# Substitutions in a helical minibinder against a DJ-1 family protein

The binder covers a patch of helices and loops on a DJ-1 family protein, where methionine, proline and several phenylalanines form a hydrophobic surface bordered by charged side chains.

Target sequence: MAKVYEFLANGFEDIEALAPVDILRRGGVEIQTVSVSGSEYVMSAHGVTLKADVKFEEVKDFEQADLLLLPGGMPGASHLSEHEGLCRLLTAHHAQGKRIGAICAAPFVLGRLGILKGKRATCYPGFEKFLDGATYTQELCTVDGNITTGKGPAAAFIYSFRLLEQLVSREKSEEVKSGMLIPDVIAAHQV

Starting binder, 64 residues: MTFEQAMRLLETLIESIEENPGHVEVQKIWLEMTVYMAEQANLSKEELDEVMRVAREIEERKKQ

Predicted starting complex, target first:
Amino acid sequence: MAKVYEFLANGFEDIEALAPVDILRRGGVEIQTVSVSGSEYVMSAHGVTLKADVKFEEVKDFEQADLLLLPGGMPGASHLSEHEGLCRLLTAHHAQGKRIGAICAAPFVLGRLGILKGKRATCYPGFEKFLDGATYTQELCTVDGNITTGKGPAAAFIYSFRLLEQLVSREKSEEVKSGMLIPDVIAAHQV
Amino acid sequence: MTFEQAMRLLETLIESIEENPGHVEVQKIWLEMTVYMAEQANLSKEELDEVMRVAREIEERKKQ
Repeated sequence: MAKVYEFLANGFEDIEALAPVDILRRGGVEIQTVSVSGSEYVMSAHGVTLKADVKFEEVKDFEQADLLLLPGGMPGASHLSEHEGLCRLLTAHHAQGKRIGAICAAPFVLGRLGILKGKRATCYPGFEKFLDGATYTQELCTVDGNITTGKGPAAAFIYSFRLLEQLVSREKSEEVKSGMLIPDVIAAHQV
Repeated sequence: MTFEQAMRLLETLIESIEENPGHVEVQKIWLEMTVYMAEQANLSKEELDEVMRVAREIEERKKQ
């Protein structure tokens, strides 16, 4: 069974944090939210308070994770970049070829760590100058090897389905899309 | 982004600089992106002028 940790800092983007949680859990993936704030409670960029599943300092098995996720949001992404323990974990995880996902502002965290050098990546418009050595694709979601990046809040669904596809299967991803009525949304052309 | 959101981002950046003065690169990115997002927002002239005023003050504090 795939194991995922998603890191939440104060100022995280609500949709980008919760869409992967919702979609991956529908797909049967074990995902836990991890607070890097020092408290089990984390406030979103829009004033929503969530209780994370665990605090960073309580987790003993980060090495067993198949995927580490970084939601965006400001200052959320900046706080993630400031967290030295998380940055060491990301560097070690990438060095093992294991999967990392980052969306919106959060890809700059990976850029700053040198993880995106020579890779194709997307991010929220304006942050591309901080991707240090990446080719900015402008796509809603970019997969390059072990790295998956998403553009922003509206792309959070596409990003989450691409992650589910990688962790489980295309068939599971399509099943979850159907159950969430994604085809109806696409057919309506109302957003 | 609203004016209130932009000002909150600047306020939390000041706190970050005071509490973690060594996080210079991240704080620079934080400031640049706050200014960028505020410039793209539909703020009034008075609101944008205030955001820019505070942003310049933060830059001056970092020189000290």

The binder's second helix makes most of the contacts, lying across the target from Glu82 and Arg112 toward Gly126 and Phe127. Its first helix runs alongside, near target Met74 and Pro75. Every structure and effect on binding here comes from computation, not experiment. Each mutant is built on and compared with the baseline, the best design up to that point.

## p.Met33Tyr and p.Tyr36Leu

With p.Met33Tyr and p.Tyr36Leu, the modelled complex seems more loosely bound. In the baseline's second helix, Met33 rests against target Gly126, Phe127 and Phe130, and Tyr36 against Gly126. The mutant cannot be placed reliably, so its contacts are unknown. A rigid tyrosine may fit less well than flexible methionine, but either substitution could be responsible, and neither is kept.

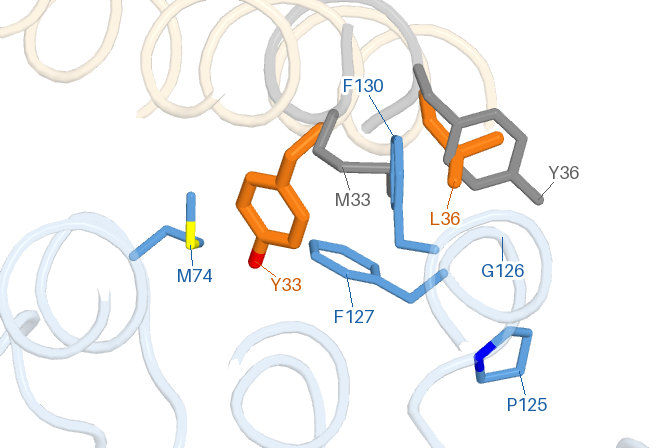
p.Met33Tyr and p.Tyr36Leu, with old side chains in gray, new ones in orange, and target residues including Gly126, Phe127 and Phe130 in blue. Here and below, any dashes link polar atoms that lie close in one sampled model; some don't hold up in repeat predictions, and the text doesn't count them.

## p.Gln27Arg and p.Glu32Val

If p.Gln27Arg and p.Glu32Val are applied, binding is predicted to go down, and the baseline stands. In helix 2, binder Gln27 has no stable partner, while Glu32 lies against target Phe130. No trustworthy pose emerges for the mutant. Valine is shorter than glutamate and less comfortable in a helix, though its effect cannot be separated from arginine's.

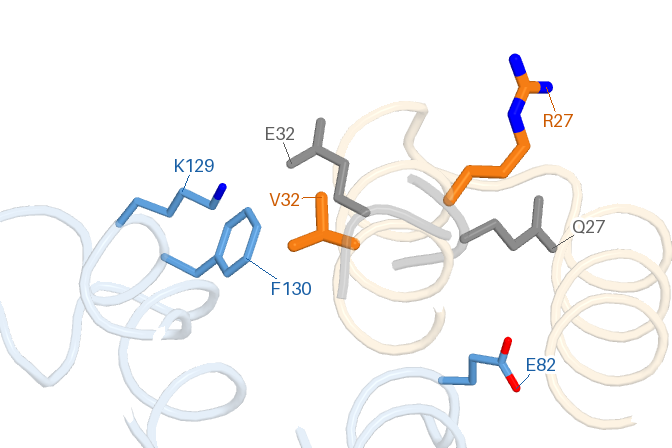
p.Gln27Arg and p.Glu32Val, overlaid on the baseline pose, with target Glu82, Lys129 and Phe130.

## p.Ser16Lys and p.Val26His

Engineered into the baseline, p.Ser16Lys and p.Val26His loosen predicted binding and are dropped. Binder Ser16, in helix 1, hydrogen-bonds to target Glu82, and Val26, in helix 2, nestles among target Ser78, Ser81, Glu82 and Arg112. The mutant's position is uncertain, but a histidine ring may be too bulky for that niche.

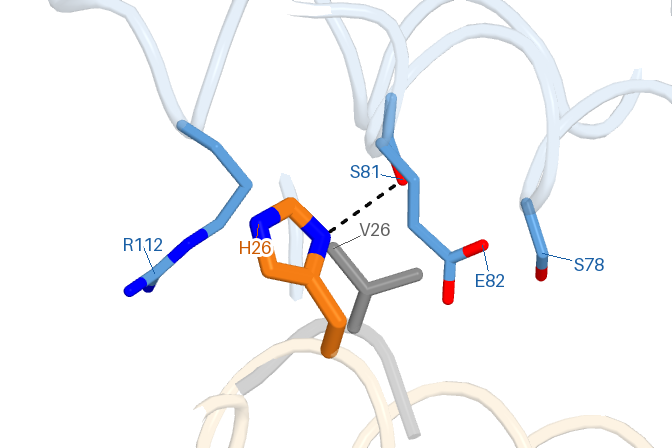
p.Val26His among target Ser78, Ser81, Glu82 and Arg112.

## p.Gln27Lys

Given p.Gln27Lys, the model expects greatly improved binding. Where glutamine makes no lasting contact, lysine forms a salt bridge with target Glu82. The neighbourhood rearranges too: binder Ser16 gives up its hydrogen bond to Glu82, Asn20 gains one, and His23 bonds to the Glu82 backbone while leaning on target Glu84. A long, positive side chain suits this acidic edge and plausibly helps settle the binder's loop against it. This mutant becomes the baseline.

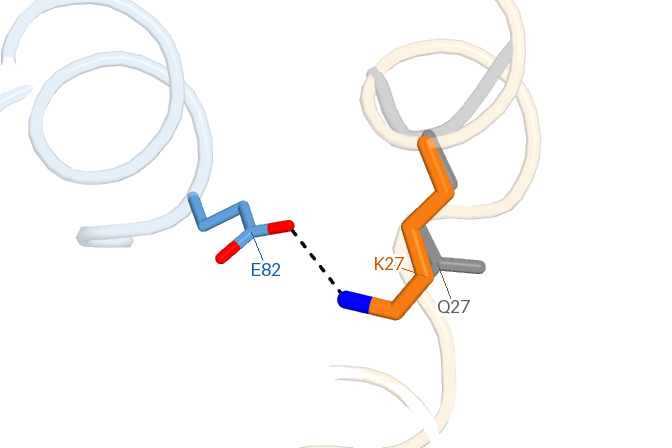
p.Gln27Lys beside target Glu82.

## p.Glu25Gln and p.Met33Phe

For p.Glu25Gln with p.Met33Phe, the prediction is sharply reduced binding, so both are set aside. In this baseline, binder Glu25 only grazes target Arg112, and Met33 still meets Gly126, Phe127 and Phe130. Phenylalanine might seem a natural partner for those target rings, yet the mutant has no dependable pose. The stiffer side chain, the loss of negative charge near Arg112, or both could account for it.

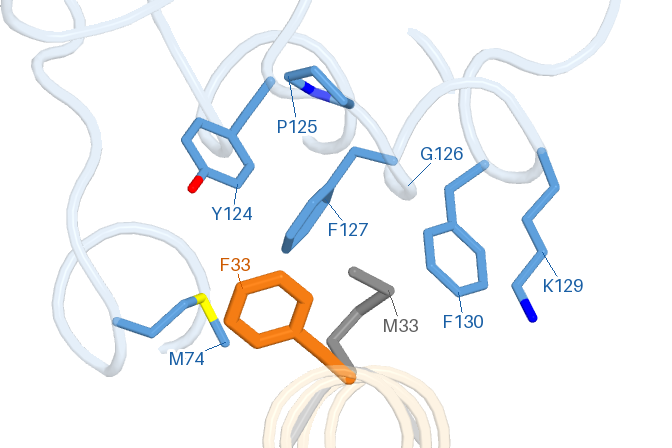
p.Met33Phe near target Met74, Gly126, Phe127 and Phe130.

## p.His23Arg and p.Val26His

The model estimates that p.His23Arg and p.Val26His greatly diminish binding, leaving the baseline in place. His23, in the binder's loop, touches target Glu82 and Glu84, and Val26 occupies the adjacent niche. The new contacts cannot be assigned. Crowding at position 26 is again a candidate, compounded perhaps by disturbing histidine's hydrogen bond to the target backbone.

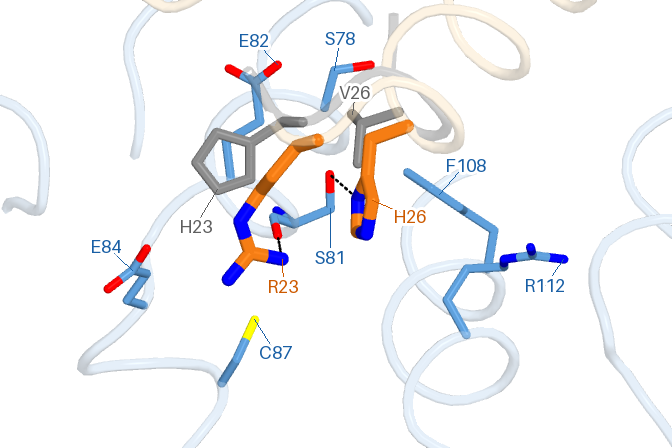
p.His23Arg and p.Val26His with target Ser78, Ser81, Glu82, Glu84 and Arg112.

## p.Leu9Met and p.Met33Asn

With p.Leu9Met and p.Met33Asn, the computed complex seems far more loosely bound, and neither is retained. Binder Leu9, in helix 1, covers target Met74 and Pro75, while Met33 lies against target Phe127 and Phe130. Short, polar asparagine is probably a poor match for those rings, although without a reliable pose or a single mutant that remains an inference.

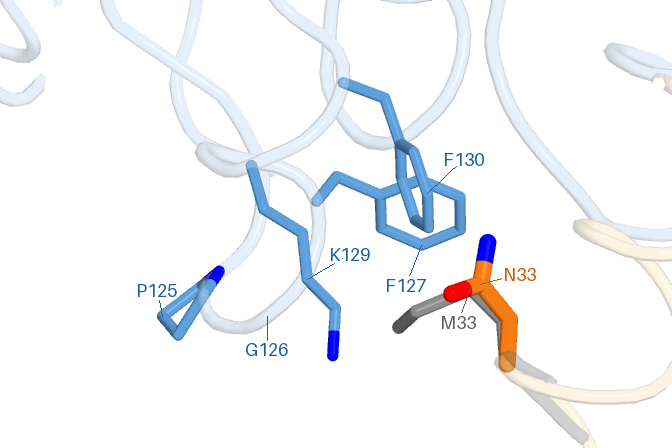
p.Met33Asn, superimposed on the baseline pose, near target Gly126, Phe127 and Phe130.

## p.His23Leu and p.Val35Ile

If the binder takes p.His23Leu and p.Val35Ile, predicted binding falls steeply. Leu23 still touches target Glu82 but loses the backbone hydrogen bond and the Glu84 contact. Binder Ser16 replaces Asn20 in bonding to Glu82, and binder Glu32 loses a salt bridge to target Lys129. Position 35, in helix 2, has no regular target contact either way, so suspicion falls on leucine, whose side chain cannot hydrogen-bond. The baseline holds.

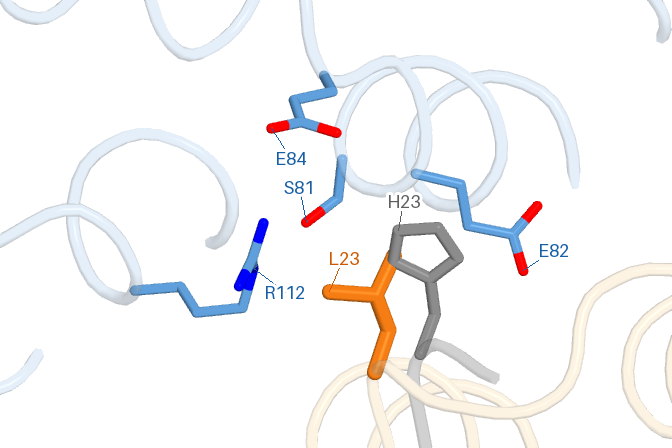
p.His23Leu with target Ser81, Glu82, Glu84 and Arg112.

## p.Val26Tyr

Introduced alone, p.Val26Tyr greatly loosens modelled binding and is discarded. Valine fits among target Ser78, Ser81, Glu82 and Arg112, whereas the tyrosine mutant finds no convincing placement. Together with both histidine-containing mutants, this suggests that the niche has too little room for a ring.

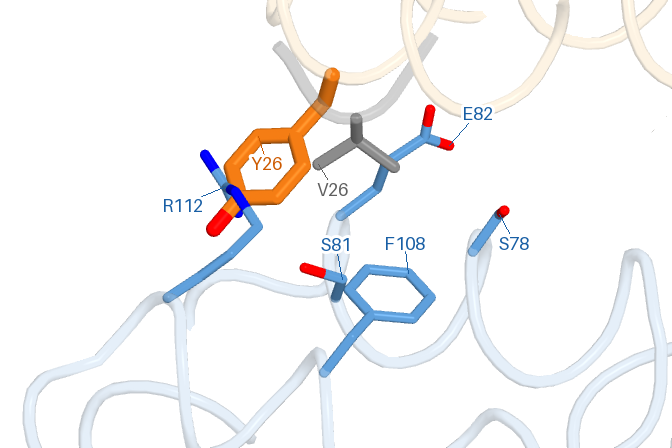
p.Val26Tyr, overlaid on the baseline pose, among target Ser78, Ser81, Glu82, Phe108 and Arg112.

## p.Leu9Glu and p.Tyr36Ser

Given p.Leu9Glu and p.Tyr36Ser, expected binding is essentially unaltered. Glu9 keeps the contact with target Met74 but not Pro75, and Ser36 merely brushes target Gly126 and Phe127. Binder Met33 trades target Gly126 for Met74 and Phe108, and binder Met37 reaches target Tyr124. The flexible methionines may compensate, or the replaced side chains may contribute little. The baseline stays unchanged.

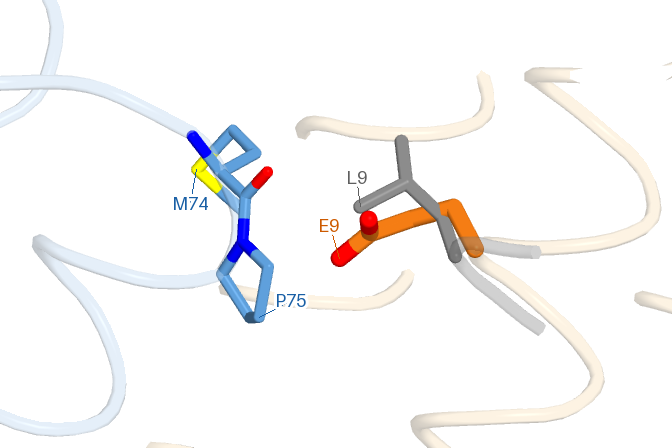
p.Leu9Glu beside target Met74 and Pro75.

## p.Asn20Tyr

For p.Asn20Tyr, the prediction is much weaker binding, so asparagine stays. This binder loop residue hydrogen-bonds to target Glu82, and the mutant's contacts cannot be read with confidence. Losing that bond may be only part of the cost, since tyrosine could also crowd the loop or alter its turn.

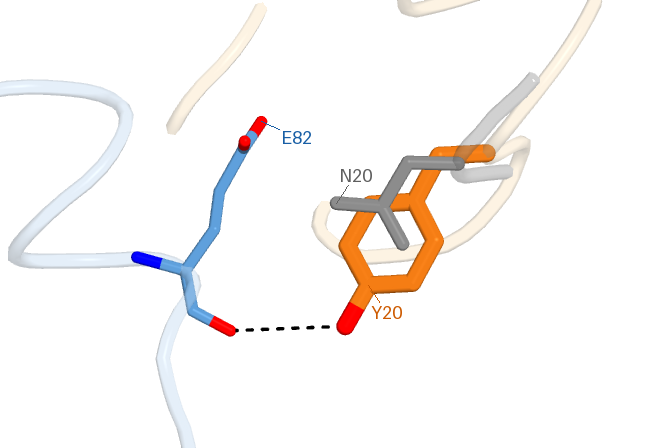
p.Asn20Tyr near target Glu82.

## p.Glu25Asp and p.Lys62Leu

The model estimates that p.Glu25Asp and p.Lys62Leu boost binding. Asp25 sits against target Arg112 and forms a salt bridge where glutamate makes only a glancing contact. Position 62, in helix 3, has no steady partner before or after, so the shorter acid is the likelier cause, though it is not tested alone. The gain comes despite binder Leu9 leaving target Pro75, Ile29 leaving Arg112, and Asn20 losing its bond to Glu82. Both substitutions enter the baseline.

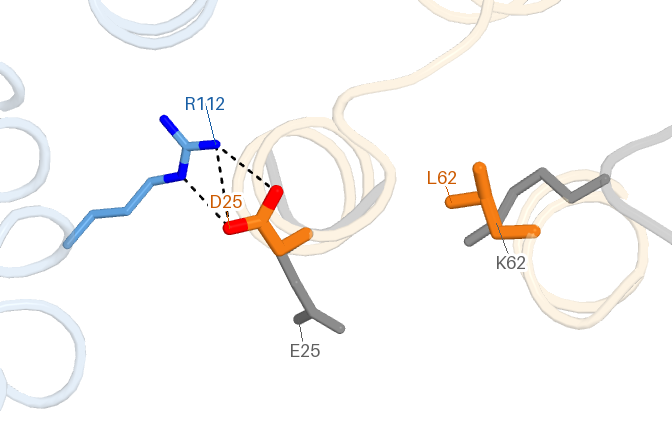
p.Glu25Asp and p.Lys62Leu, with target Arg112.

## p.Thr12Gln and p.Glu19Gln

With p.Thr12Gln and p.Glu19Gln, both in helix 1, the modelled complex seems more tightly bound. The longer Gln12 settles against target Pro75, which threonine hardly reaches, and binder Asn20 regains its hydrogen bond to target Glu82. Neither residue at position 19 makes a persistent contact, but removing a negative charge might ease the approach to the target's acidic edge. Their contributions cannot be separated, and both are carried forward.

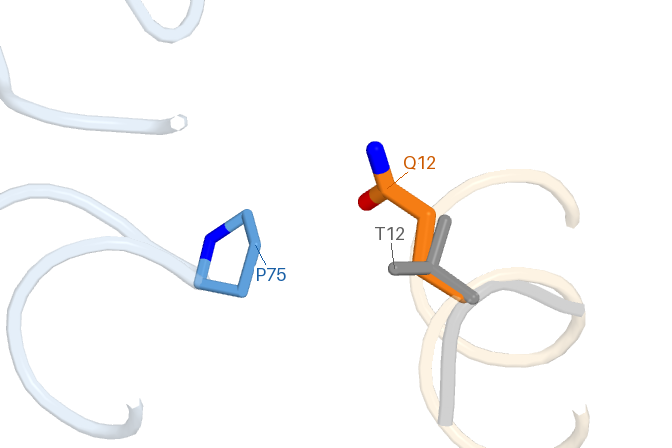
p.Thr12Gln beside target Pro75.

## p.Lys27Asn

If p.Lys27Asn is applied, binding is predicted to drop sharply. The salt bridge to target Glu82 dwindles to a faint contact. Binder Asn20 and His23 also lose their hydrogen bonds to the target, which is not offset by binder Ser16 bonding to Glu82 or Met37 meeting target Met74. Asparagine apparently lacks the reach and charge this site favors, and the baseline keeps lysine.

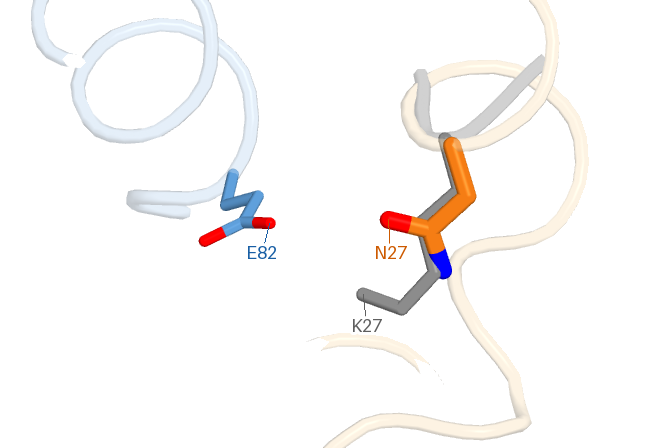
p.Lys27Asn beside target Glu82.

## p.Ser16Glu and p.His23Leu

Built into the baseline, p.Ser16Glu and p.His23Leu greatly loosen predicted binding, and neither is kept. Where serine skims target Glu82, Glu16 presses a like charge against it. Leu23 still touches Glu82 but forfeits histidine's hydrogen bonds to its backbone and to Glu84. Binder Asn20, Val26 and Met37 also lose contacts with target Glu82, Phe108 and Phe127, respectively. Repulsion and lost hydrogen bonding probably both contribute.

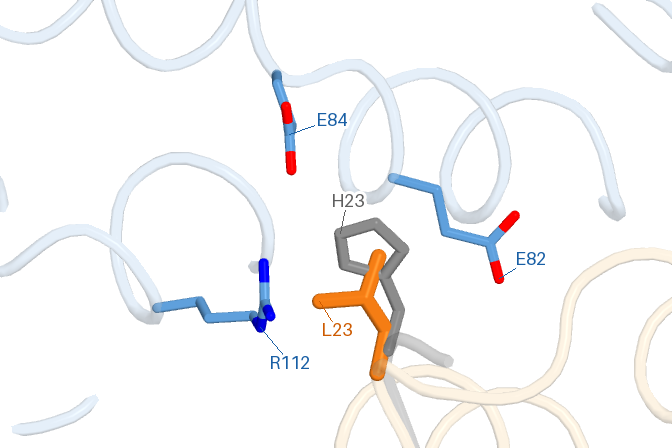
p.His23Leu with target Glu82, Glu84 and Arg112.

## The design with p.Thr12Gln, p.Glu19Gln, p.Glu25Asp, p.Gln27Lys and p.Lys62Leu

The best design carries these five substitutions. Its interface is modelled with confidence, and its predicted binding is far better than the starting binder's.

Final sequence: MTFEQAMRLLEQLIESIEQNPGHVDVKKIWLEMTVYMAEQANLSKEELDEVMRVAREIEERLKQ

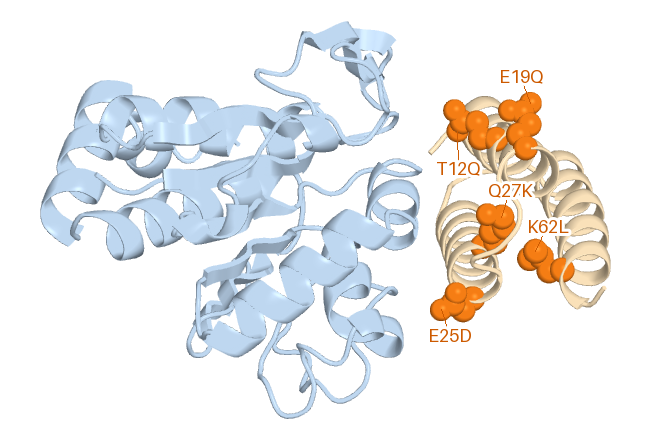
The whole final complex, with the target in pale blue, the binder in pale orange, and side chains that differ from the start as orange spheres.

## What this target wants from a binder

The predictions favor complementary charges around a hydrophobic centre. The clearest preference is for lysine at binder position 27, facing target Glu82, supported by hydrogen-bonding Asn20 and His23 in the loop. Binder Asp25 and Glu32 pair with target Arg112 and Lys129, and Gln12 reaches target Pro75.

In the centre, the predictions favor compact Val26 and, less certainly, flexible Met33, which is only ever changed alongside another residue. Binder Ile29 covers target Phe108 and Phe130, and Trp30 spans Met74, Pro75, Ser78 and His79, though neither is varied. Binder positions 9 and 36 look more forgiving, accepting glutamate and serine together.

The computed outcomes argue against rings at binder position 26, tyrosine at 20 and a short neutral side chain at 27. On the weaker evidence of paired substitutions, they also discourage replacing His23, putting aromatic or short polar residues at 33, or placing an acid at 16 next to target Glu82.